# Mutating a nanobody against a RelE/ParE family toxin

The target was a type II toxin-antitoxin system RelE/ParE family toxin: MKVSIHAGQRFLERVIATRNYTCFDVNTAIAYLEKVLEDVVPTSRTAQFALPGFENYKVVYRDNNVITIIPKGDKHV

The starting nanobody, numbered sequentially like the target, was: DVQLVESGGGLVQPGGSLRLSCAASESTLSLYTMAWYRQGPGEQRELVAVINTNGIPYYADSVKGRFTISRDNAKNMVYLLMSNLRPEDTAVYYCNRHQGGPWGQGTQVTVSS

The two are predicted to dock like this:
Amino acid sequence: MKVSIHAGQRFLERVIATRNYTCFDVNTAIAYLEKVLEDVVPTSRTAQFALPGFENYKVVYRDNNVITIIPKGDKHV
Amino acid sequence: DVQLVESGGGLVQPGGSLRLSCAASESTLSLYTMAWYRQGPGEQRELVAVINTNGIPYYADSVKGRFTISRDNAKNMVYLLMSNLRPEDTAVYYCNRHQGGPWGQGTQVTVSS
Repeated sequence: MKVSIHAGQRFLERVIATRNYTCFDVNTAIAYLEKVLEDVVPTSRTAQFALPGFENYKVVYRDNNVITIIPKGDKHV
Repeated sequence: DVQLVESGGGLVQPGGSLRLSCAASESTLSLYTMAWYRQGPGEQRELVAVINTNGIPYYADSVKGRFTISRDNAKNMVYLLMSNLRPEDTAVYYCNRHQGGPWGQGTQVTVSS
């Protein structure tokens, strides 16, 4: 699956918890997430599922794309 | 209550190597994403490396290729192997659960120019 730029930014901001990042850091985050998710097979065209190895976060997925990363229990509609 | 104890710091010349260790006495570290942080004089604490529960590491750009984070779940340990050290790596190094609880005392790393 492909990881969006937005998901890479949210990973840095929410999971790594840094605001001091460059476009190079975002590309590194994208590559890292693609590796973390390489064996994940979503069961539908749209899904939310746990980010492997990061117990407090989940992935928002649509049509072979990781759209964003959100905290578990986020109720923002 | 989890206490994390960092060790392995010291004084080293530029280009040298150190291995930092992180131990917990009463908690199973394998259940957690673990991280190393550092804080230089007059600076804010910054992330150095993360290792998730599946053992996949993430590195800050400033240390990528020089530092290696690892975990030994059987020994309940997390490590940071630092190679090719530079004066700008001088800091107090802390381990913690990623976005986790209270900080330990840390271990001082000093790289003399």

All structures and binding effects here are model predictions, and experiments might show something different.

1. The first variant changed histidine 98 to leucine in the binder's CDR3 loop. The histidine had rested against target Val15 and Ile16 and hydrogen-bonded to the Val15 backbone. The predicted effect on binding was strongly favorable, and the mutation was kept. Leu98 lay against target Val15 and Phe54, while binder Lys64 lost its hydrogen bond to target Thr28. A nonpolar side chain probably suited this hydrophobic patch better than a polar ring.

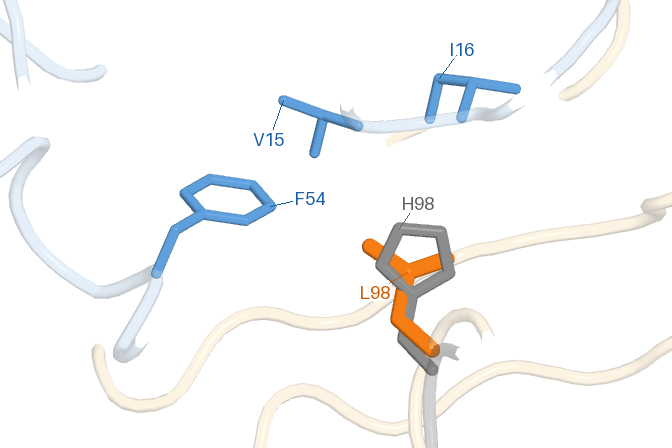
Histidine 98 (gray) to leucine (orange), with target Val15, Ile16 and Phe54 in blue. Dashes in these pictures mark polar contacts in a single prediction; some don't hold up in repeat predictions, and the text doesn't count them.

2. In CDR2, asparagine 52 was changed to histidine. The asparagine had hydrogen-bonded to the backbone of target Pro52 and contacted Gly53 and Phe54. With this mutation, the binder was expected to bind much less strongly than the best design so far, so Asn52 stayed. His52 kept those contacts and added target Val36, but hydrogen bonds from binder Thr33 to target Glu55 and from binder Thr53 to target Gly53 disappeared. In this setting, the larger ring may have displaced its neighbors.

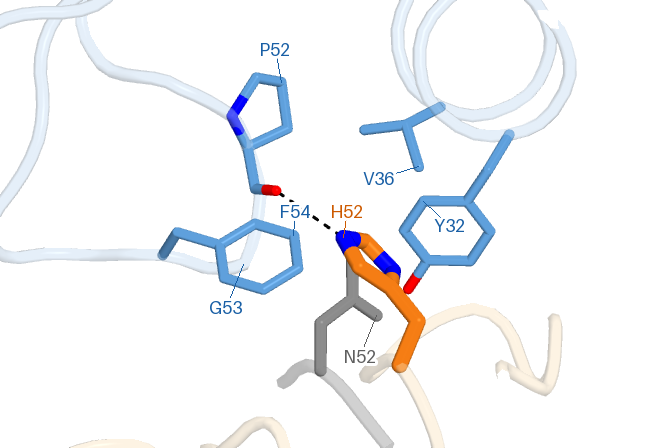
Asparagine 52 to histidine, with target Val36, Pro52, Gly53 and Phe54.

3. This variant combined threonine 33 to proline in CDR1 with asparagine 52 to glycine, asparagine 54 to tyrosine and tyrosine 58 to phenylalanine in CDR2. Binder Thr33, Asn52 and, faintly, Asn54 had met the target's Pro52 to Glu55 stretch, and Tyr58 had touched target Phe11, Ile16 and Tyr32. The set seemed to hurt predicted binding and was dropped. Tyr54 and Phe58 gained contacts, but Pro33 and Gly52 made none of the earlier hydrogen bonds. That loss may have outweighed the added packing, though no mutation was isolated.

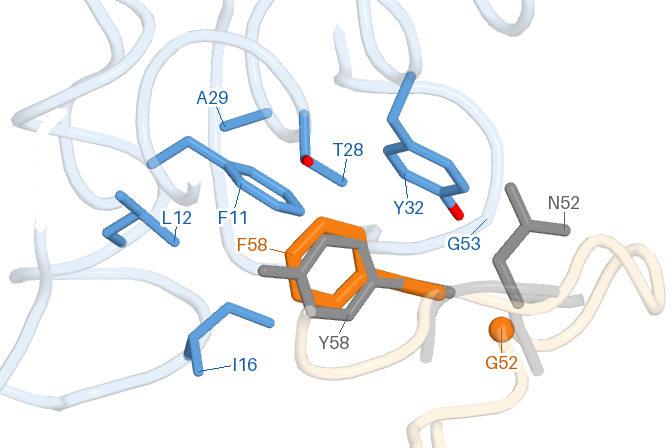
Tyrosine 58 to phenylalanine and asparagine 52 to glycine, with target Phe11, Ile16, Tyr32 and Gly53.

4. Next came leucine 31 to aspartate, asparagine 54 to arginine, leucine 98 to tyrosine and glycine 100 to serine, spanning all three CDRs. Of the old residues, only Leu98 had made substantial contact, with target Val15 and Phe54. Introduced together, these mutations were a large setback for predicted binding and were discarded. The binder could not be placed reliably on the target, so the cause remained unclear.

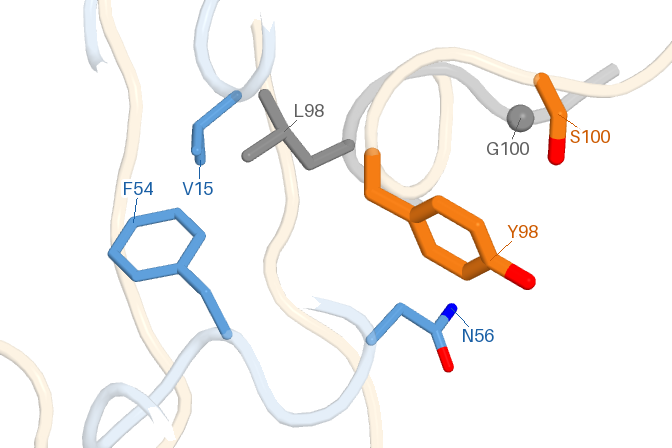
Leucine 98 to tyrosine and glycine 100 to serine, with target Val15, Phe54 and Asn56.

5. This variant combined valine 50 to leucine, asparagine 52 to histidine and isoleucine 56 to leucine in CDR2 with leucine 98 to phenylalanine. Val50 had grazed target Ile16 and Phe54, Asn52 had held the target's Pro52 to Phe54 loop, Ile56 had touched target Tyr32 and Val36, and Leu98 had met target Val15 and Phe54. Taken together, the mutations appeared to favor predicted binding, and all were carried forward. Leu50 settled against target Phe54, His52 reached target Val36, Leu56 added target Lys35, and Phe98 kept the leucine's partners. Binder Arg97 formed a salt bridge with target Glu55 as Thr33 lost its bonds there. Since His52 alone had fared poorly, its new neighbors may have helped it fit.

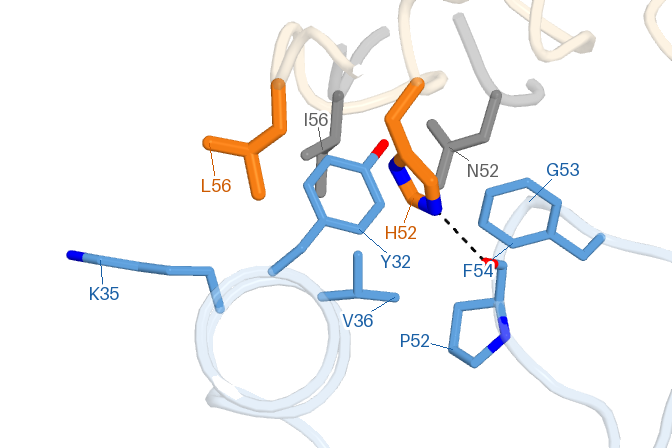
Asparagine 52 to histidine and isoleucine 56 to leucine, with target Tyr32, Lys35, Val36 and Phe54.

6. Proline 57 to isoleucine altered a CDR2 residue that had only brushed target Tyr32. The computed effect on binding was strongly detrimental, and the proline stayed. No dependable complex emerged. So faint a contact did not explain the result, but proline restricts the backbone and may have held the loop in shape.

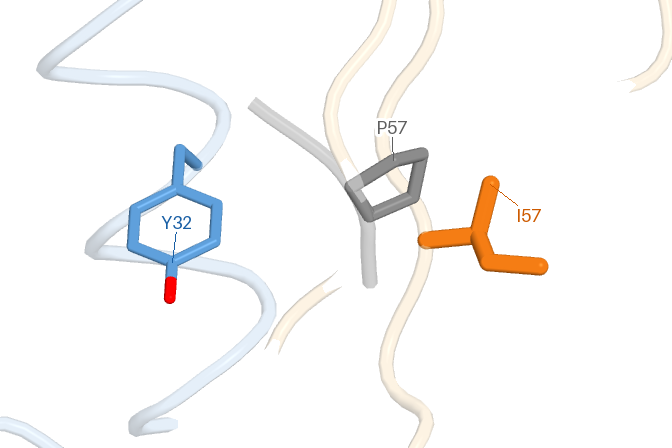
Proline 57 to isoleucine, with target Tyr32.

7. Histidine 52 to serine replaced a residue nestled among target Val36, Pro52, Gly53 and Phe54 and hydrogen-bonded to the Pro52 backbone. So edited, the binder was predicted to bind far less strongly, and the histidine was retained. Ser52 merely skimmed target Tyr32, and binder Arg97 lost its salt bridge to target Glu55. Serine was probably too short to fill the space.

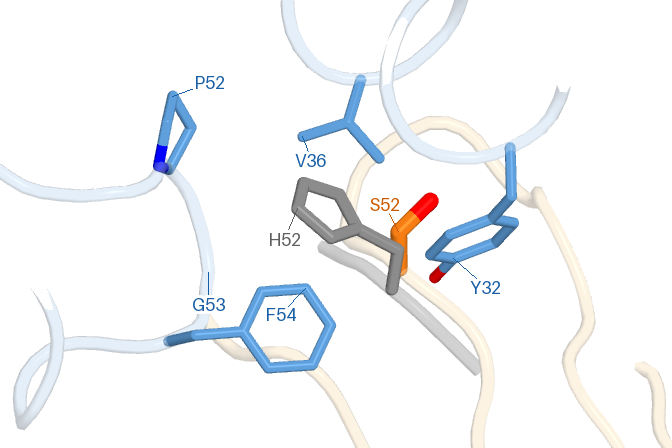
Histidine 52 to serine, with target Tyr32, Val36, Pro52, Gly53 and Phe54.

8. Leucine 50 to isoleucine reshaped a side chain lying against target Phe54. The mutation seemed to hurt modelled binding and was not kept. Ile50 still touched Phe54, but the backbone of binder Leu56 lost its hydrogen bond to target Tyr32. Branching closer to the backbone may have nudged CDR2 out of position.

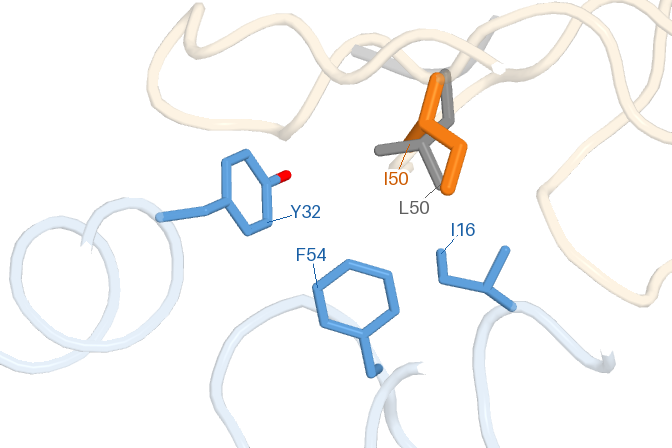
Leucine 50 to isoleucine, with target Ile16, Tyr32 and Phe54.

9. Tyrosine 58 to arginine replaced the ring that had covered target Phe11, Ile16 and Tyr32. In this binder, it was a large setback for predicted binding, and Tyr58 stayed. The variant had no trustworthy bound position. A flexible, charged side chain was probably a poor partner for these largely nonpolar helical residues.

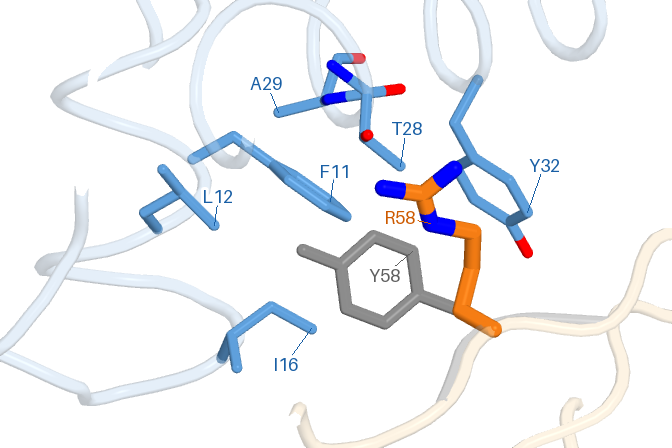
Tyrosine 58 to arginine, overlaid on the earlier design's pose, with target Phe11, Ile16 and Tyr32.

10. Asparagine 54 to lysine changed a CDR2 residue that had scarcely reached target Lys35 and Val36. On its own, the mutation appeared to favor predicted binding, and this became the best design so far. Lys54 hydrogen-bonded to the backbone of target Lys35 and formed salt bridges with Glu38 and Asp39. Its length and positive charge likely let it engage this acidic spot at the end of a helix.

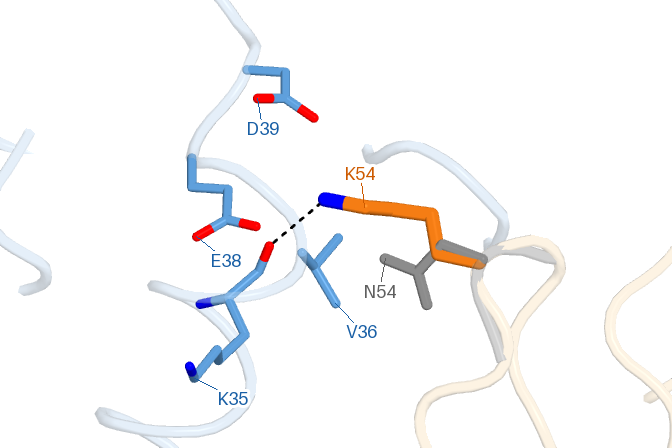
Asparagine 54 to lysine, with target Lys35, Val36, Glu38 and Asp39.

11. This variant carried leucine 50 to valine, lysine 54 to arginine, phenylalanine 98 to tyrosine and glutamine 99 to glutamate. Leu50 and Phe98 had shared target Phe54, Lys54 had held the acidic spot, and Gln99 had hydrogen-bonded to target Tyr57 and the Val15 backbone. The effect on predicted binding was strongly detrimental, and none was kept. Yet Val50 still touched target Phe54, Arg54 preserved the salt bridges, Tyr98 bonded to the target's Val15 backbone, and Glu99 bonded to target Asn56 and Tyr57. These contacts did not explain the decline or single out a mutation.

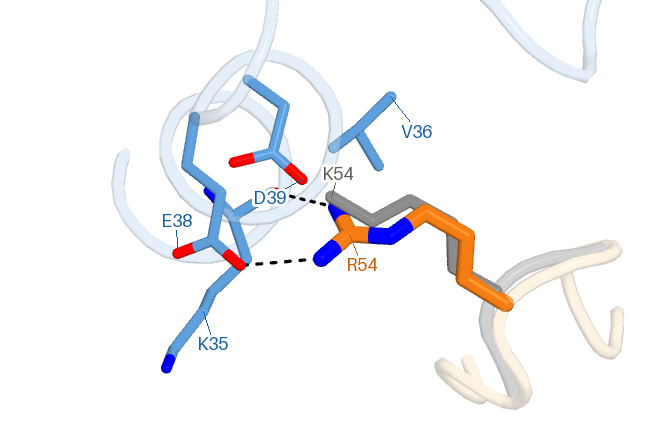
Lysine 54 to arginine, with target Lys35, Val36, Glu38 and Asp39.

12. Histidine 52 to asparagine restored the starting residue where the ring had bridged target Val36 and the Pro52 to Phe54 loop. With this change, the binder was expected to bind much less strongly, so His52 remained. Asn52 only grazed target Tyr32 and Val36. Binder Lys54 lost its links to target Lys35 and Glu38, and binder Leu56 its hydrogen bond to target Tyr32. The preference seen in variant 2 had reversed, suggesting that the altered CDR2 now depended on histidine for its placement.

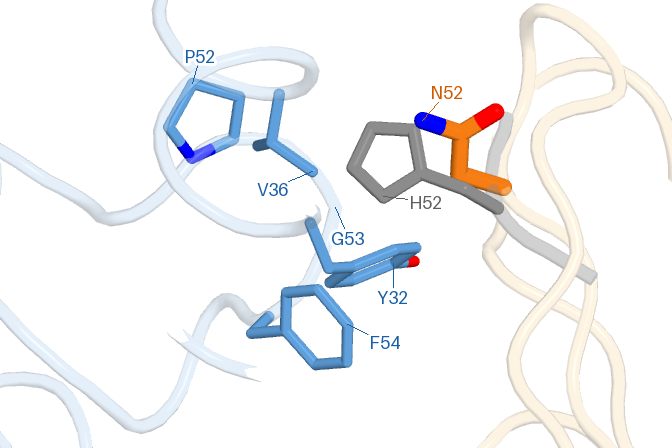
Histidine 52 to asparagine, with target Tyr32, Val36, Pro52, Gly53 and Phe54.

13. Lysine 54 to tyrosine put an aromatic ring where the lysine had engaged target Lys35, Glu38 and Asp39. It seemed to hurt computed binding badly and was dropped. Tyr54 made only glancing contact with target Val36 and Pro52. Losing the positive charge, and with it the salt bridges, was the likely cause.

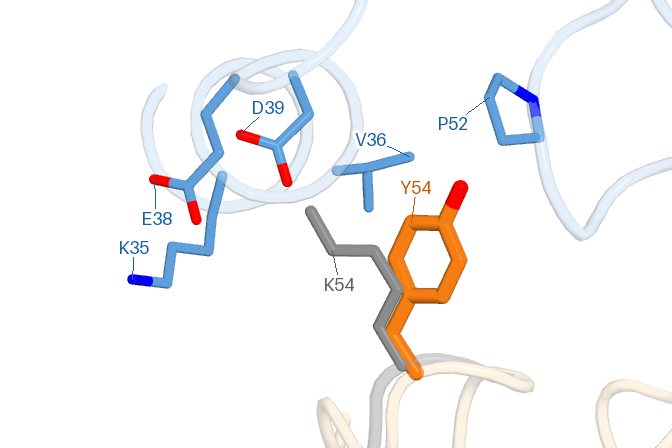
Lysine 54 to tyrosine, with target Lys35, Val36, Glu38, Asp39 and Pro52.

14. Tyrosine 58 to lysine changed the residue seated against target Phe11, Ile16 and Tyr32. Introduced into the best design so far, it was a major setback for predicted binding and was discarded. No reliable binding arrangement was found. As with arginine, the likely problem was a charge replacing a flat ring on a hydrophobic surface.

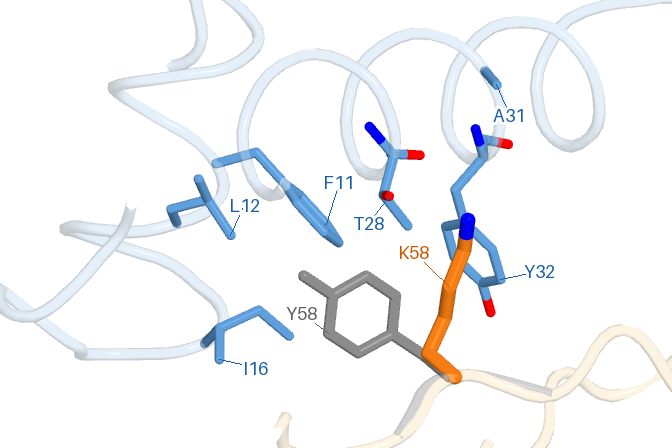
Tyrosine 58 to lysine, overlaid on the earlier design's pose, with target Phe11, Ile16 and Tyr32.

15. Histidine 52 to tryptophan enlarged the ring between target Val36 and the Pro52 to Phe54 loop. By itself, it appeared to disfavor predicted binding strongly, and His52 stayed. The binder's position became too uncertain to assign contacts. Tryptophan may have been too bulky for a space that histidine already filled.

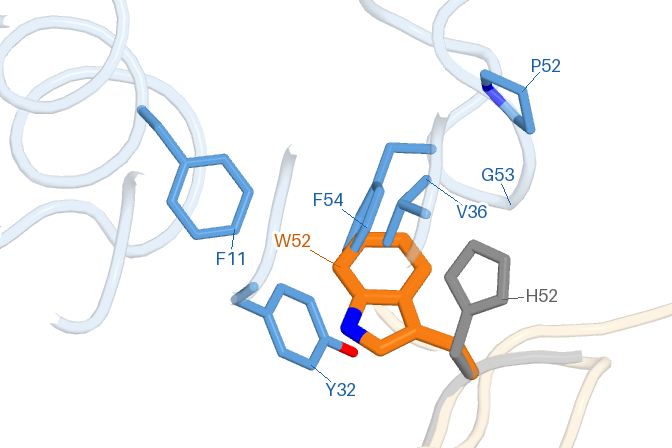
Histidine 52 to tryptophan, overlaid on the earlier design's pose, with target Val36, Pro52, Gly53 and Phe54.

16. This variant combined threonine 33 to histidine, lysine 54 to aspartate, proline 57 to tyrosine and tyrosine 58 to asparagine. On the target, the old residues had respectively met the Gly53 backbone, the acidic spot, Tyr32 (lightly) and the patch around Phe11. The modelled effect on binding was strongly detrimental, and the set was dropped. No credible complex resulted. Charge repulsion at Asp54 and loss of the Tyr58 ring were plausible causes, but the mutations could not be separated.

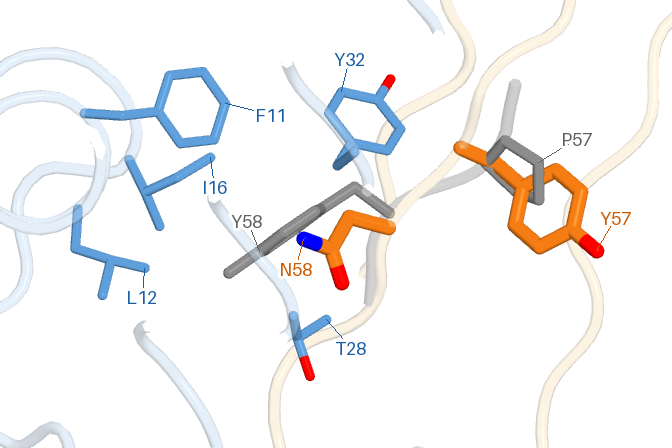
Tyrosine 58 to asparagine and proline 57 to tyrosine, overlaid on the earlier design's pose, with target Phe11, Ile16 and Tyr32.

17. Threonine 33 to tyrosine changed the CDR1 residue that had hydrogen-bonded to the backbone of target Gly53. With this mutation, the binder was predicted to bind far less strongly, and Thr33 stayed. The variant's placement on the target was unresolved. There may have been too little room for a large ring beside the target's loop.

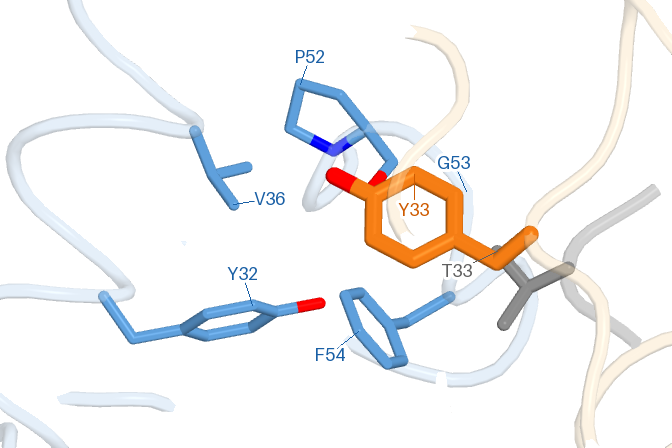
Threonine 33 to tyrosine, with target Pro52, Gly53 and Phe54.

The best design overall was variant 10, which was predicted to bind far better than the start. It carried valine 50 to leucine, asparagine 52 to histidine, asparagine 54 to lysine, isoleucine 56 to leucine and histidine 98 to phenylalanine.

Its sequence was: DVQLVESGGGLVQPGGSLRLSCAASESTLSLYTMAWYRQGPGEQRELVALIHTKGLPYYADSVKGRFTISRDNAKNMVYLLMSNLRPEDTAVYYCNRFQGGPWGQGTQVTVSS

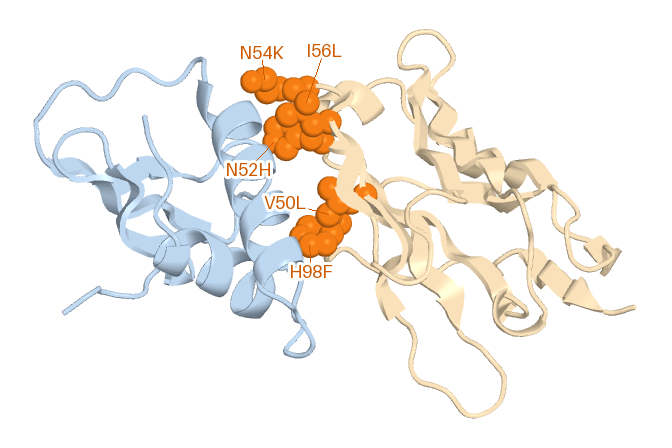
The final complex, with the target in pale blue, the binder in pale orange and side chains that differ from the start as orange spheres.

The predictions favored a binder that covered the target's hydrophobic surface with nonpolar and aromatic side chains. That meant an aromatic ring at binder position 58 against target Phe11, Ile16 and Tyr32, leucine or phenylalanine at 98 against target Val15 and Phe54, and leucine rather than isoleucine at 50. Binder Leu56 covered target Tyr32, Lys35 and Val36, and binder Gln99 bonded to target Val15 and Tyr57, though neither position was varied alone.

Around that core, the predictions favored a positively charged lysine at binder position 54 facing target Glu38 and Asp39, a small polar threonine at 33, and proline at 57. Histidine was preferred at 52, but only once other interface residues had changed with it. They argued against a positive charge at 58, very bulky rings at 33 or 52, and shrinking His52 in its new surroundings. They also cautioned against counting on added contacts, since several variants gained some and still fared worse.